# Side-chain swaps in an antibody Fv directed at a nucleotidyl transferase domain protein

The target is a polymerase nucleotidyl transferase domain-containing protein from Desulfurobacteriaceae.

Target sequence (residues cited without a prefix): MGTTGKQSYKTAKSLSEIVNLLLKHKEKLRKEYGVKHLKIFGSYARNEQKEDSDLDILVSLSGKIDLLGFVDLKFYLEEITGLPVDLVSDKGMSPFLKPYIEKHIVEVF

Starting Fv (heavy chain H: and light chain L:, each numbered sequentially): VH: EVQLQQSGPELVKPGASVKMSCKASGYTFTGRQMHWVKQKPGQGLEWIGYINLGTGKTKYNEKFKGKATLTSDKSSSTAYMELSSLTSEDSAVYYCARGLEFDYWGQGTLVTVSA VL: DIVMTQSPATLSVTPGDRVSLSCRASQSASELFHWYRQKSHESPRLLIKYADELESGIPSRFSGSGSGSDFTLSINSVEPEDVGVYYCQNTNQYPYTFGSGTKLEIK

Predicted starting complex, target first:
């Protein structure tokens, strides 16, 4: 991904902007997608994001969400943030990755 | 080890303001929330609001809007709460508590408002 | 605001008893419901998060159940160290609210 010709590429969104977008949709995320809590990790949490960076999101989900619901949640998060989303659940997270993820985490709700 | 160290007790007069601190240690520069909770002597717990230490985002219980002001200093991992226009109803212990899960609590700051 | 109603207000028990503490929310708290214990002269301590998840370092004699508006904290064999005040909490919607507490004491 090039940085040349900046007028041709949109600037990466700020962490604060992403947090506000996610908070605006908190009630729908909880009621329709079963999100108990939502955290940002990765480059956005460290303020190191580039224009082509994925938004890394860690969720804890209620038991009512199945695999299709997880995929729907990913697409909804991409819709409301306008960013590619790498979605990880607490139950699907490798125990070896957990300390690395939690080292630089931003709690949204 | 995660620890939350709160500032010492305050004896203040009605109408004054007080600012207390909650210093986090064991991890620095995290984007975790810091919550504040009021407990009047011999009584239950009342949520005041939170501040996110990384983003500066705040949320207040409506009962405490205009009474409490939450700020932070990211470089020192310290959250602050200022209480204004103090009355006897503000006499309480005030706790800070970390994160979405309130998994660590400070030792409390006693505020006594005395005429 | 979601009002959290705890019962009983005081529970006097003998060590080894199985006990249950009740908390009722005036509106659904979904699964966003937590339990704390506060010992005398101490800060509250998280016991159970999200209705039924035991917090790390909490003895397995503690368990939580329920969802929506009716929640229970169970201690399957009370020990003397369990004396204190137990609070439930809603985090499903703002403001976050706590119950009035159940005092657990030894006879």
């Amino acid at each position: 991904m090039g940085t040349t010709g900046k007028q041709s590429y949109k600037t990466a969104k700020s962490l604060s902007e992403i947090v506000n977008l996610l908070l605006k949709h908190k009630e729908k995320l909880r009621k329709e997608y079963g999100v108990k809590h939502l955290k940002i990790f990765g480059s956005y949490a460290r303020n190191e994001q580039k224009e082509d960076s994925d938004l890394d999101i860690l969720v804890s989900l209620s038991g009512k969400i199945d695999l299709l619901g997880f995929v729907d949640l990913k697409f909804y998060l991409e819709e409301i943030t306008g960013l590619p989303v790498d979605l990880v659940s607490d139950k699907g997270m490798s125990p070896f990755l957990k300390p690395y993820i939690e080292k630089h985490i931003v709690e949204v709700f | 080890e995660v620890q939350l160290q709160q500032s010492g007790p305050e004896l203040v007069k009605p109408g004054a303001s007080v600012k207390m601190s909650c210093k986090a240690s064991g991890y620095t520069f995290t984007g975790r929330q810091m919550h504040w909770v009021k407990q009047k002597p011999g009584q239950g717990l009342e949520w005041i609001g939170y501040i996110n230490l990384g983003t500066g985002k705040t949320k207040y219980n409506e009962k405490f809007k205009g009474k409490a002001t939450l700020t932070s200093d990211k470089s020192s991992s310290t959250a602050y709460m200022e209480l204004s226009s103090l009355t006897s109803e503000d006499s309480a212990v005030y706790y800070c508590a970390r994160g979405l899960e309130f998994d660590y609590w400070g030792q409390g700051t006693l505020v006594t408002v005395s005429a | 605001d979601i009002v959290m109603t705890q019962s009983p207000a005081t529970l006097s028990v003998t060590p080894g008893d199985r006990v249950s503490l009740s908390c009722r929310a005036s509106q659904s708290a979904s699964e966003l419901f937590h339990w704390y214990r506060q010992k005398s002269h101490e800060s509250p301590r998280l016991l159970i998060k999200y209705a039924d998840e035991l917090e790390s370092g909490i003895p397995s004699r503690f368990s939580g159940s329920g969802s929506g508006s009716d929640f229970t904290l169970s201690i399957n064999s009370v020990e003397p160290e369990d004396v204190g005040v137990y609070y439930c909490q809603n985090t499903n919607q703002y403001p976050y609210t706590f119950g009035s507490g159940t005092k657990l004491e030894i006879k």

All structures and changes in binding described here come from computation, not experiment.

1. Swapping H:glycine 31 to serine gives a far poorer predicted binder than the starting design, which remains the parent. The glycine, in CDR-H1, forms backbone-to-backbone hydrogen bonds with target Ile105 and Glu107, whereas the variant cannot be placed reliably. Such close pairing may leave no room for a side chain, or may require glycine's conformational freedom.

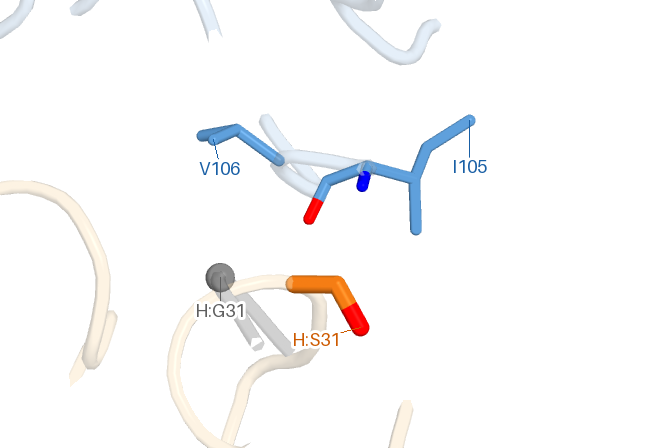
H:glycine 31 to serine, laid onto the parent's pose, with the old side chain gray, the new one orange and target Ile105 and Val106 blue. Throughout, dashed lines are the polar contacts of just the one model drawn; the discussion ignores those that don't recur across predictions.

2. Together, H:leucine 53 to proline and H:leucine 100 to alanine rank better, and both are carried forward. Position 53 makes no lasting contact in either form. In CDR-H3, the alanine gives up much of leucine's packing against target His37, Lys39, Glu107 and Phe109 but keeps the backbone hydrogen bond to Glu107. H:Glu101 now bonds to His37 and H:Thr55 meets Val19, while H:Arg32 loses its salt bridge to Glu107. The smaller residue may let the loop settle closer, although neither swap is tested alone.

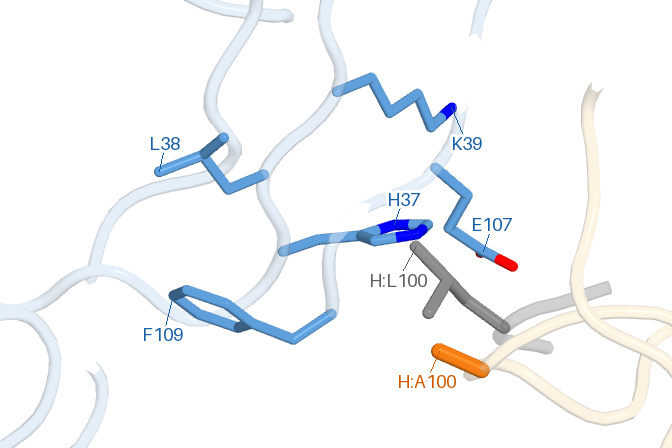
H:leucine 100 to alanine, with target His37, Lys39, Glu107 and Phe109.

3. H:glycine 99 to glutamine with L:tyrosine 96 to serine is predicted to destabilize the complex severely. The original residues only graze target Glu107 and Lys26, respectively, and no dependable pose emerges for the variant. These slight contacts do not explain so large a loss.

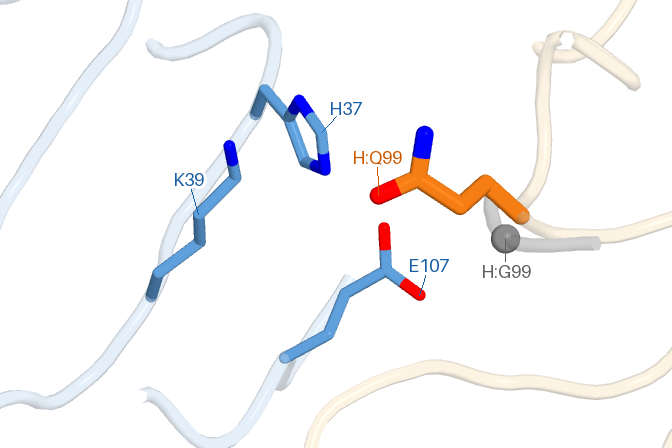
H:glycine 99 to glutamine on the parent's pose, with target His37, Lys39 and Glu107.

4. Combining H:glycine 31 to aspartate with H:glutamate 101 to proline ranks far worse. The parent's residues hydrogen-bond to target Glu107 and His37, respectively; the variant's placement is uncertain. Aspartate could crowd or repel Glu107, and proline cannot replace glutamate's side-chain bond.

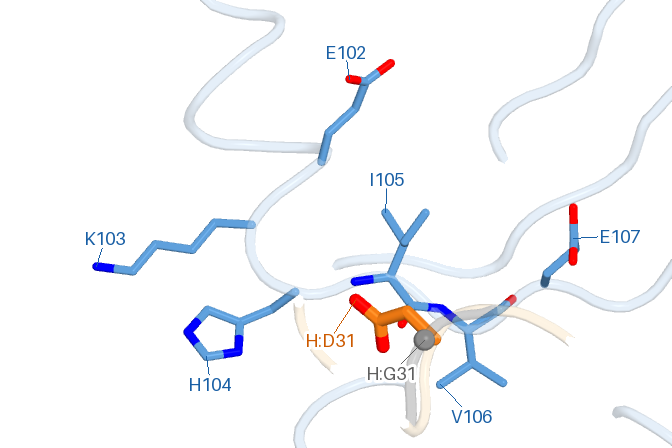
H:glycine 31 to aspartate on the parent's pose, with target Glu102 through Glu107.

5. The pair H:glycine 31 to proline and H:threonine 55 to valine makes a much poorer predicted binder, with no trustworthy pose. In the parent, glycine pairs with the backbone of target Glu107 and threonine rests against Val19. Losing the glycine is a plausible cause, given round 1, though valine may contribute.

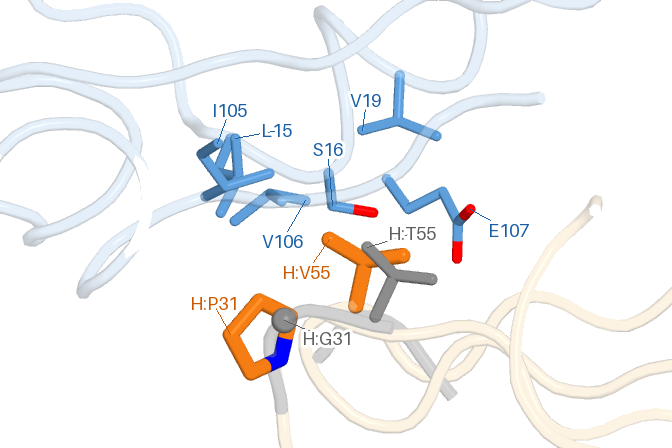
H:glycine 31 to proline and H:threonine 55 to valine, with target Leu15, Val19 and Glu107.

6. Swapping L:leucine 32 to asparagine and L:tyrosine 50 to histidine leaves the ranking about level, so the parent stays. Asparagine gains a hydrogen bond to target Arg30 but loses contact with Lys36, and L:Asn92 loses a bond to Arg30. Histidine still lies against Lys36, without tyrosine's bond to His37. The gains and losses may roughly cancel.

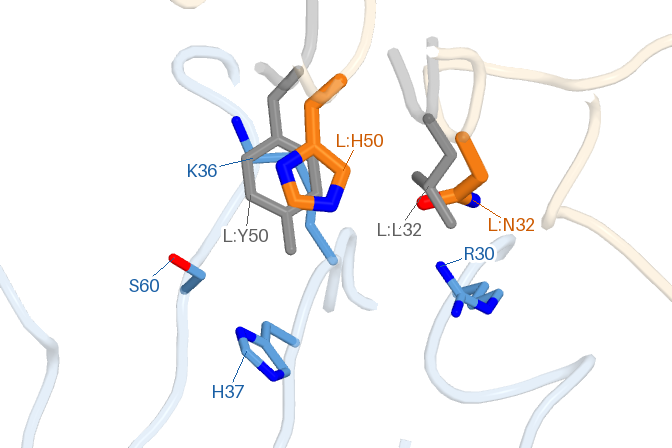
L:leucine 32 to asparagine and L:tyrosine 50 to histidine, with target Arg30, Lys36 and His37.

7. H:threonine 30 to tryptophan plus L:tyrosine 50 to valine ranks about the same and is not kept. Where threonine hardly reaches the target, tryptophan covers Leu15 and Val106, and valine still engages Lys36 and His37. The pose shifts, however: new hydrogen bonds form to Glu102, Lys103 and His104, while those from H:Gln33 to Val108 and H:Asn52 to Glu107 disappear, apparently an even trade.

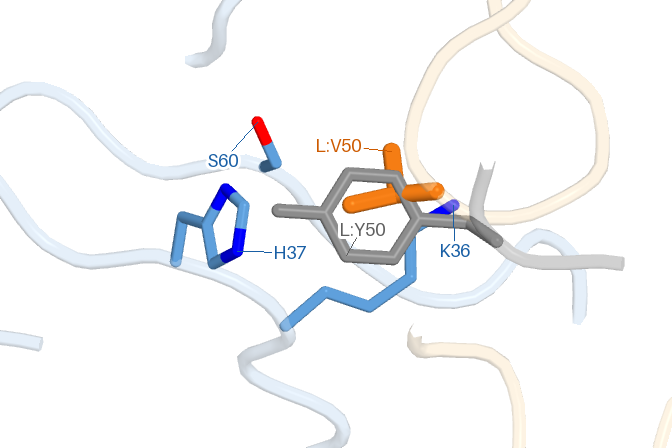
L:tyrosine 50 to valine, with target Lys36, His37 and Ser60.

8. H:lysine 57 to phenylalanine and L:asparagine 92 to isoleucine yield a better predicted binder, the new parent. In CDR-H2, phenylalanine sits against target Leu23 as lysine does, and an uncharged ring may suit that helix better. Isoleucine forfeits asparagine's hydrogen bonds to Arg30 and only brushes it. The contacts do not settle which swap helps.

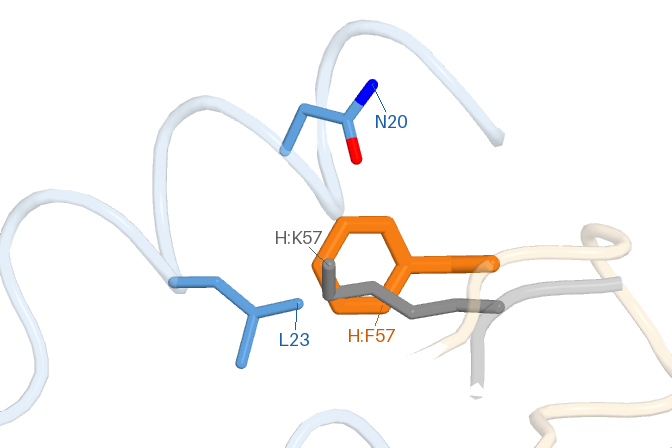
H:lysine 57 to phenylalanine, with target Asn20 and Leu23.

9. On its own, H:phenylalanine 57 to aspartate is predicted to stabilize the complex, and it joins the parent. Contact with target Leu23 gives way to a hydrogen bond with Ser16 on the same helix. At this position, a short hydrogen-bond acceptor seems more useful than nonpolar bulk.

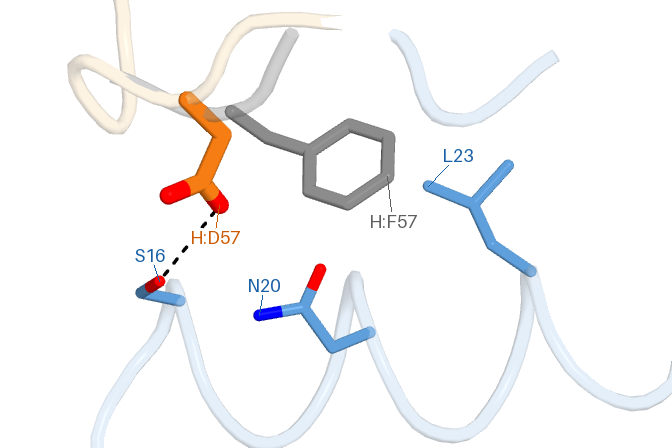
H:phenylalanine 57 to aspartate, with target Ser16, Asn20 and Leu23.

10. With H:threonine 55 to glutamate and L:tyrosine 96 to lysine, the design ranks far worse and cannot be positioned with confidence. In the parent, threonine nestles against target Leu15, Ser16 and Val19, and tyrosine hydrogen-bonds to Lys26. A carboxylate on a largely nonpolar patch and a lysine facing another lysine could each be costly.

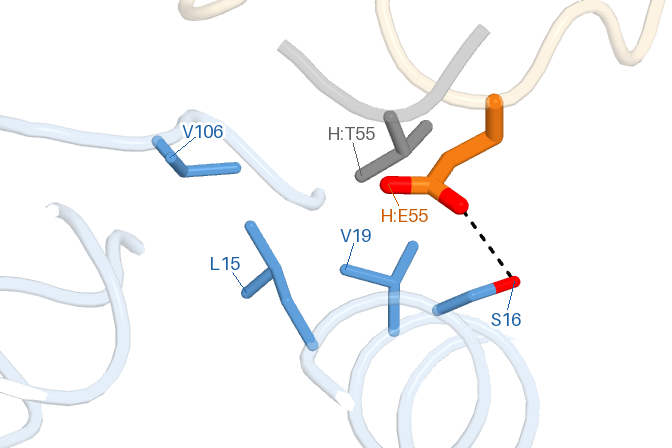
H:threonine 55 to glutamate, with target Leu15, Ser16, Val19 and Val106.

11. Pairing H:threonine 30 to tryptophan with L:tyrosine 50 to arginine produces a poorer predicted binder in a different pose. Arginine abandons tyrosine's contacts with target Lys36 and forms salt bridges with Asp90 and Glu102, close to the like-charged Lys39. Tryptophan meets Leu15 and Val106 as in round 7, which suggests, without proving, that arginine is the liability despite its salt bridges.

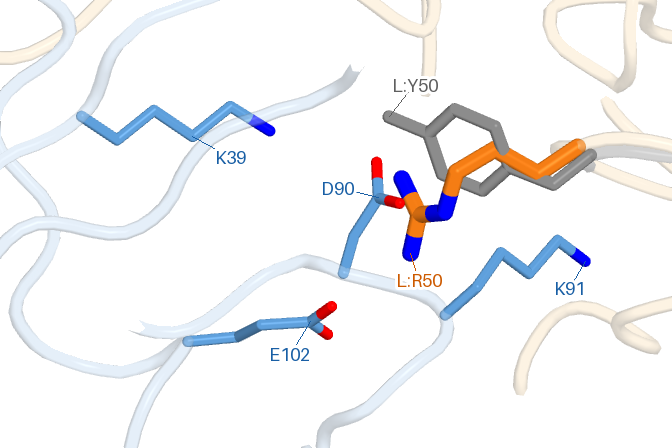
L:tyrosine 50 to arginine, with the parent laid onto the new pose beside target Lys39, Asp90, Lys91 and Glu102.

12. The single swap L:leucine 32 to phenylalanine leaves predicted binding essentially unchanged and is not adopted. The ring preserves this CDR-L1 position's contacts with target Arg30 and Lys36 and adds Val35. There appears to be room for extra bulk but little reward for it.

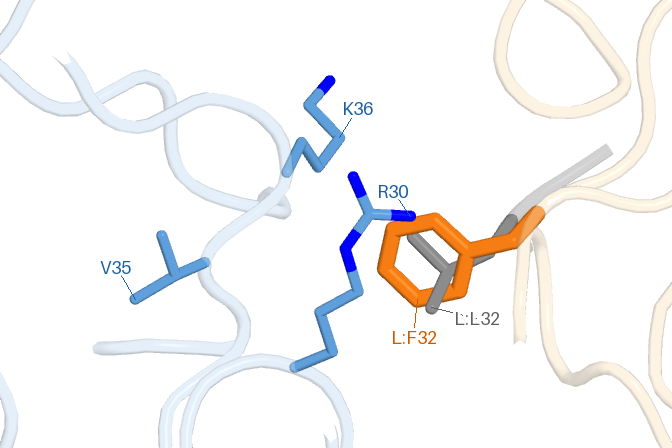
L:leucine 32 to phenylalanine, with target Arg30, Val35 and Lys36.

13. H:threonine 28 to arginine with L:leucine 32 to valine ranks alongside the parent, which is retained. Threonine merely skims target Lys103, whereas arginine bonds to the backbone of Lys103 and Ile105 and leans on His104. Valine keeps Arg30 but loses Lys36. The added bonds may be offset by that loss, or by the cost of ordering a flexible side chain.

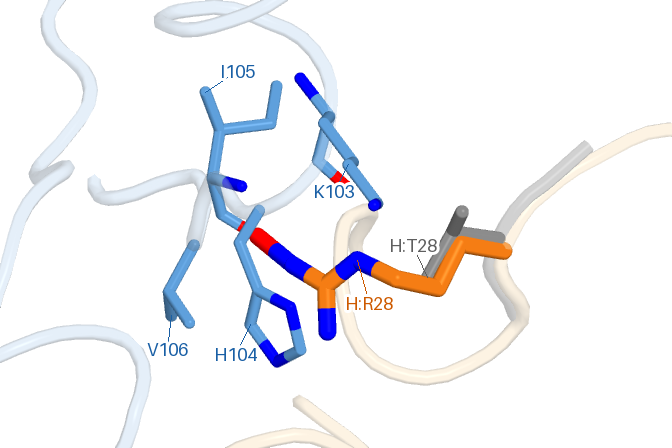
H:threonine 28 to arginine, with target Lys103 through Val106.

14. H:alanine 100 to proline alone is predicted to destabilize the complex greatly, leaving no reliable pose. Alanine touches target Phe109 and bonds through its backbone to Glu107, as leucine also does. Proline has no amide hydrogen to donate, so it probably breaks this bond and may distort the loop.

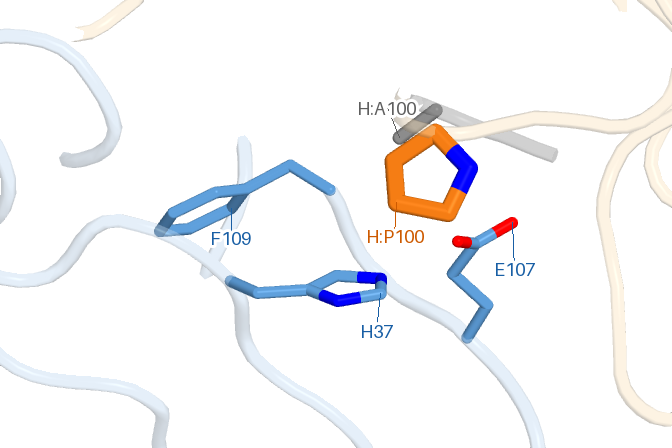
H:alanine 100 to proline on the parent's pose, with target His37, Glu107 and Phe109.

15. Swapping H:glycine 99 to leucine and L:tyrosine 94 to aspartate ranks far worse, and the variant's contacts cannot be assigned. In the parent, glycine lies just within reach of target Glu107 and tyrosine presses against Lys26. As in round 3, CDR-H3 may need the glycine, but both rounds also remove a CDR-L3 tyrosine.

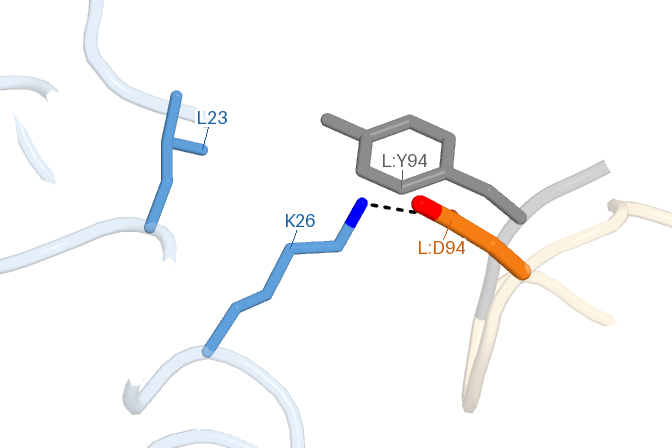
L:tyrosine 94 to aspartate, with target Leu23 and Lys26.

16. L:glutamate 31 to arginine and L:tyrosine 50 to tryptophan give a much poorer predicted binder, without a convincing pose. Both original residues contact target Lys36, and glutamate also meets Ser62. Reversing the charge beside that lysine may cause repulsion, while the larger ring may crowd it.

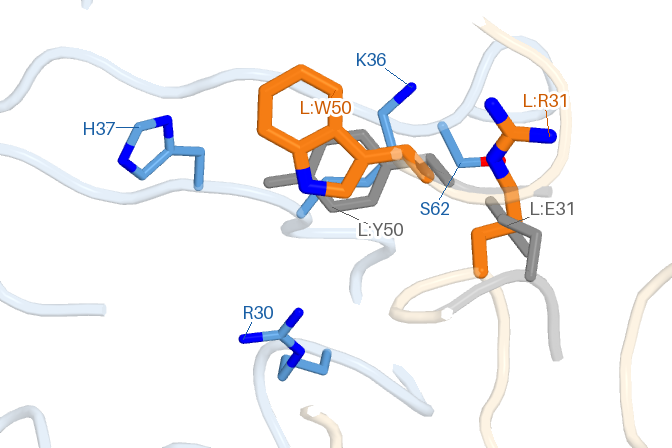
L:glutamate 31 to arginine and L:tyrosine 50 to tryptophan on the parent's pose, with target Arg30, Lys36, His37 and Ser62.

The best design overall comes from round 9 and ranks far better than the start. It carries H:Pro53, H:Asp57, H:Ala100 and L:Ile92, and its interface is predicted with confidence.

Final sequence: VH: EVQLQQSGPELVKPGASVKMSCKASGYTFTGRQMHWVKQKPGQGLEWIGYINPGTGDTKYNEKFKGKATLTSDKSSSTAYMELSSLTSEDSAVYYCARGAEFDYWGQGTLVTVSA VL: DIVMTQSPATLSVTPGDRVSLSCRASQSASELFHWYRQKSHESPRLLIKYADELESGIPSRFSGSGSGSDFTLSINSVEPEDVGVYYCQNTIQYPYTFGSGTKLEIK

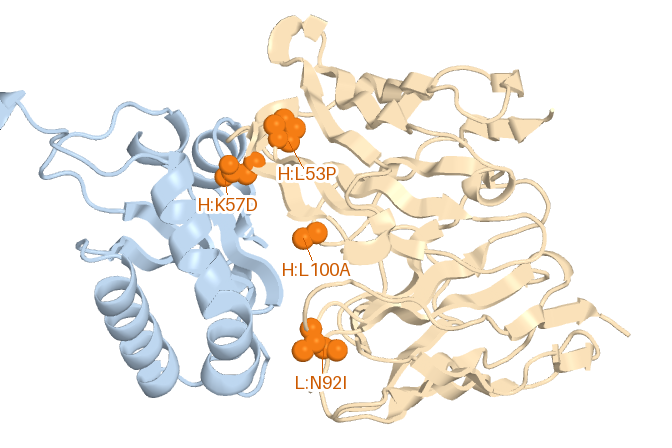
The whole final complex, with the target pale blue, the binder pale orange and side chains that differ from the start as orange spheres.

The predictions favor a heavy chain that holds the target strand around Glu107 through hydrogen bonds from H:Gly31, H:Gln33, H:Asn52 and H:Ala100, with H:Glu101 engaging His37. Glycine is preferred at H:31, and H:100 appears to suit a small residue with a free backbone amide. Against the target helix, they favor uncharged threonine at H:55 and aspartate at H:57, within reach of Ser16.

In the light chain, the favored arrangement surrounds target Lys36 with L:Tyr50 and the acidic L:Glu31 and L:Glu53, meets Arg30 with the backbone of L:Thr91, and sets L:Tyr94 and L:Tyr96 against Lys26. Position L:32 tolerates varied side chains, and extra contacts from H:28 or H:30 bring no evident gain. The clearest things to avoid are a side chain at H:31 and proline at H:100. Paired swaps argue more tentatively against enlarging H:Gly99, charging H:55, removing the CDR-L3 tyrosines, or placing positive charge near the target's lysines.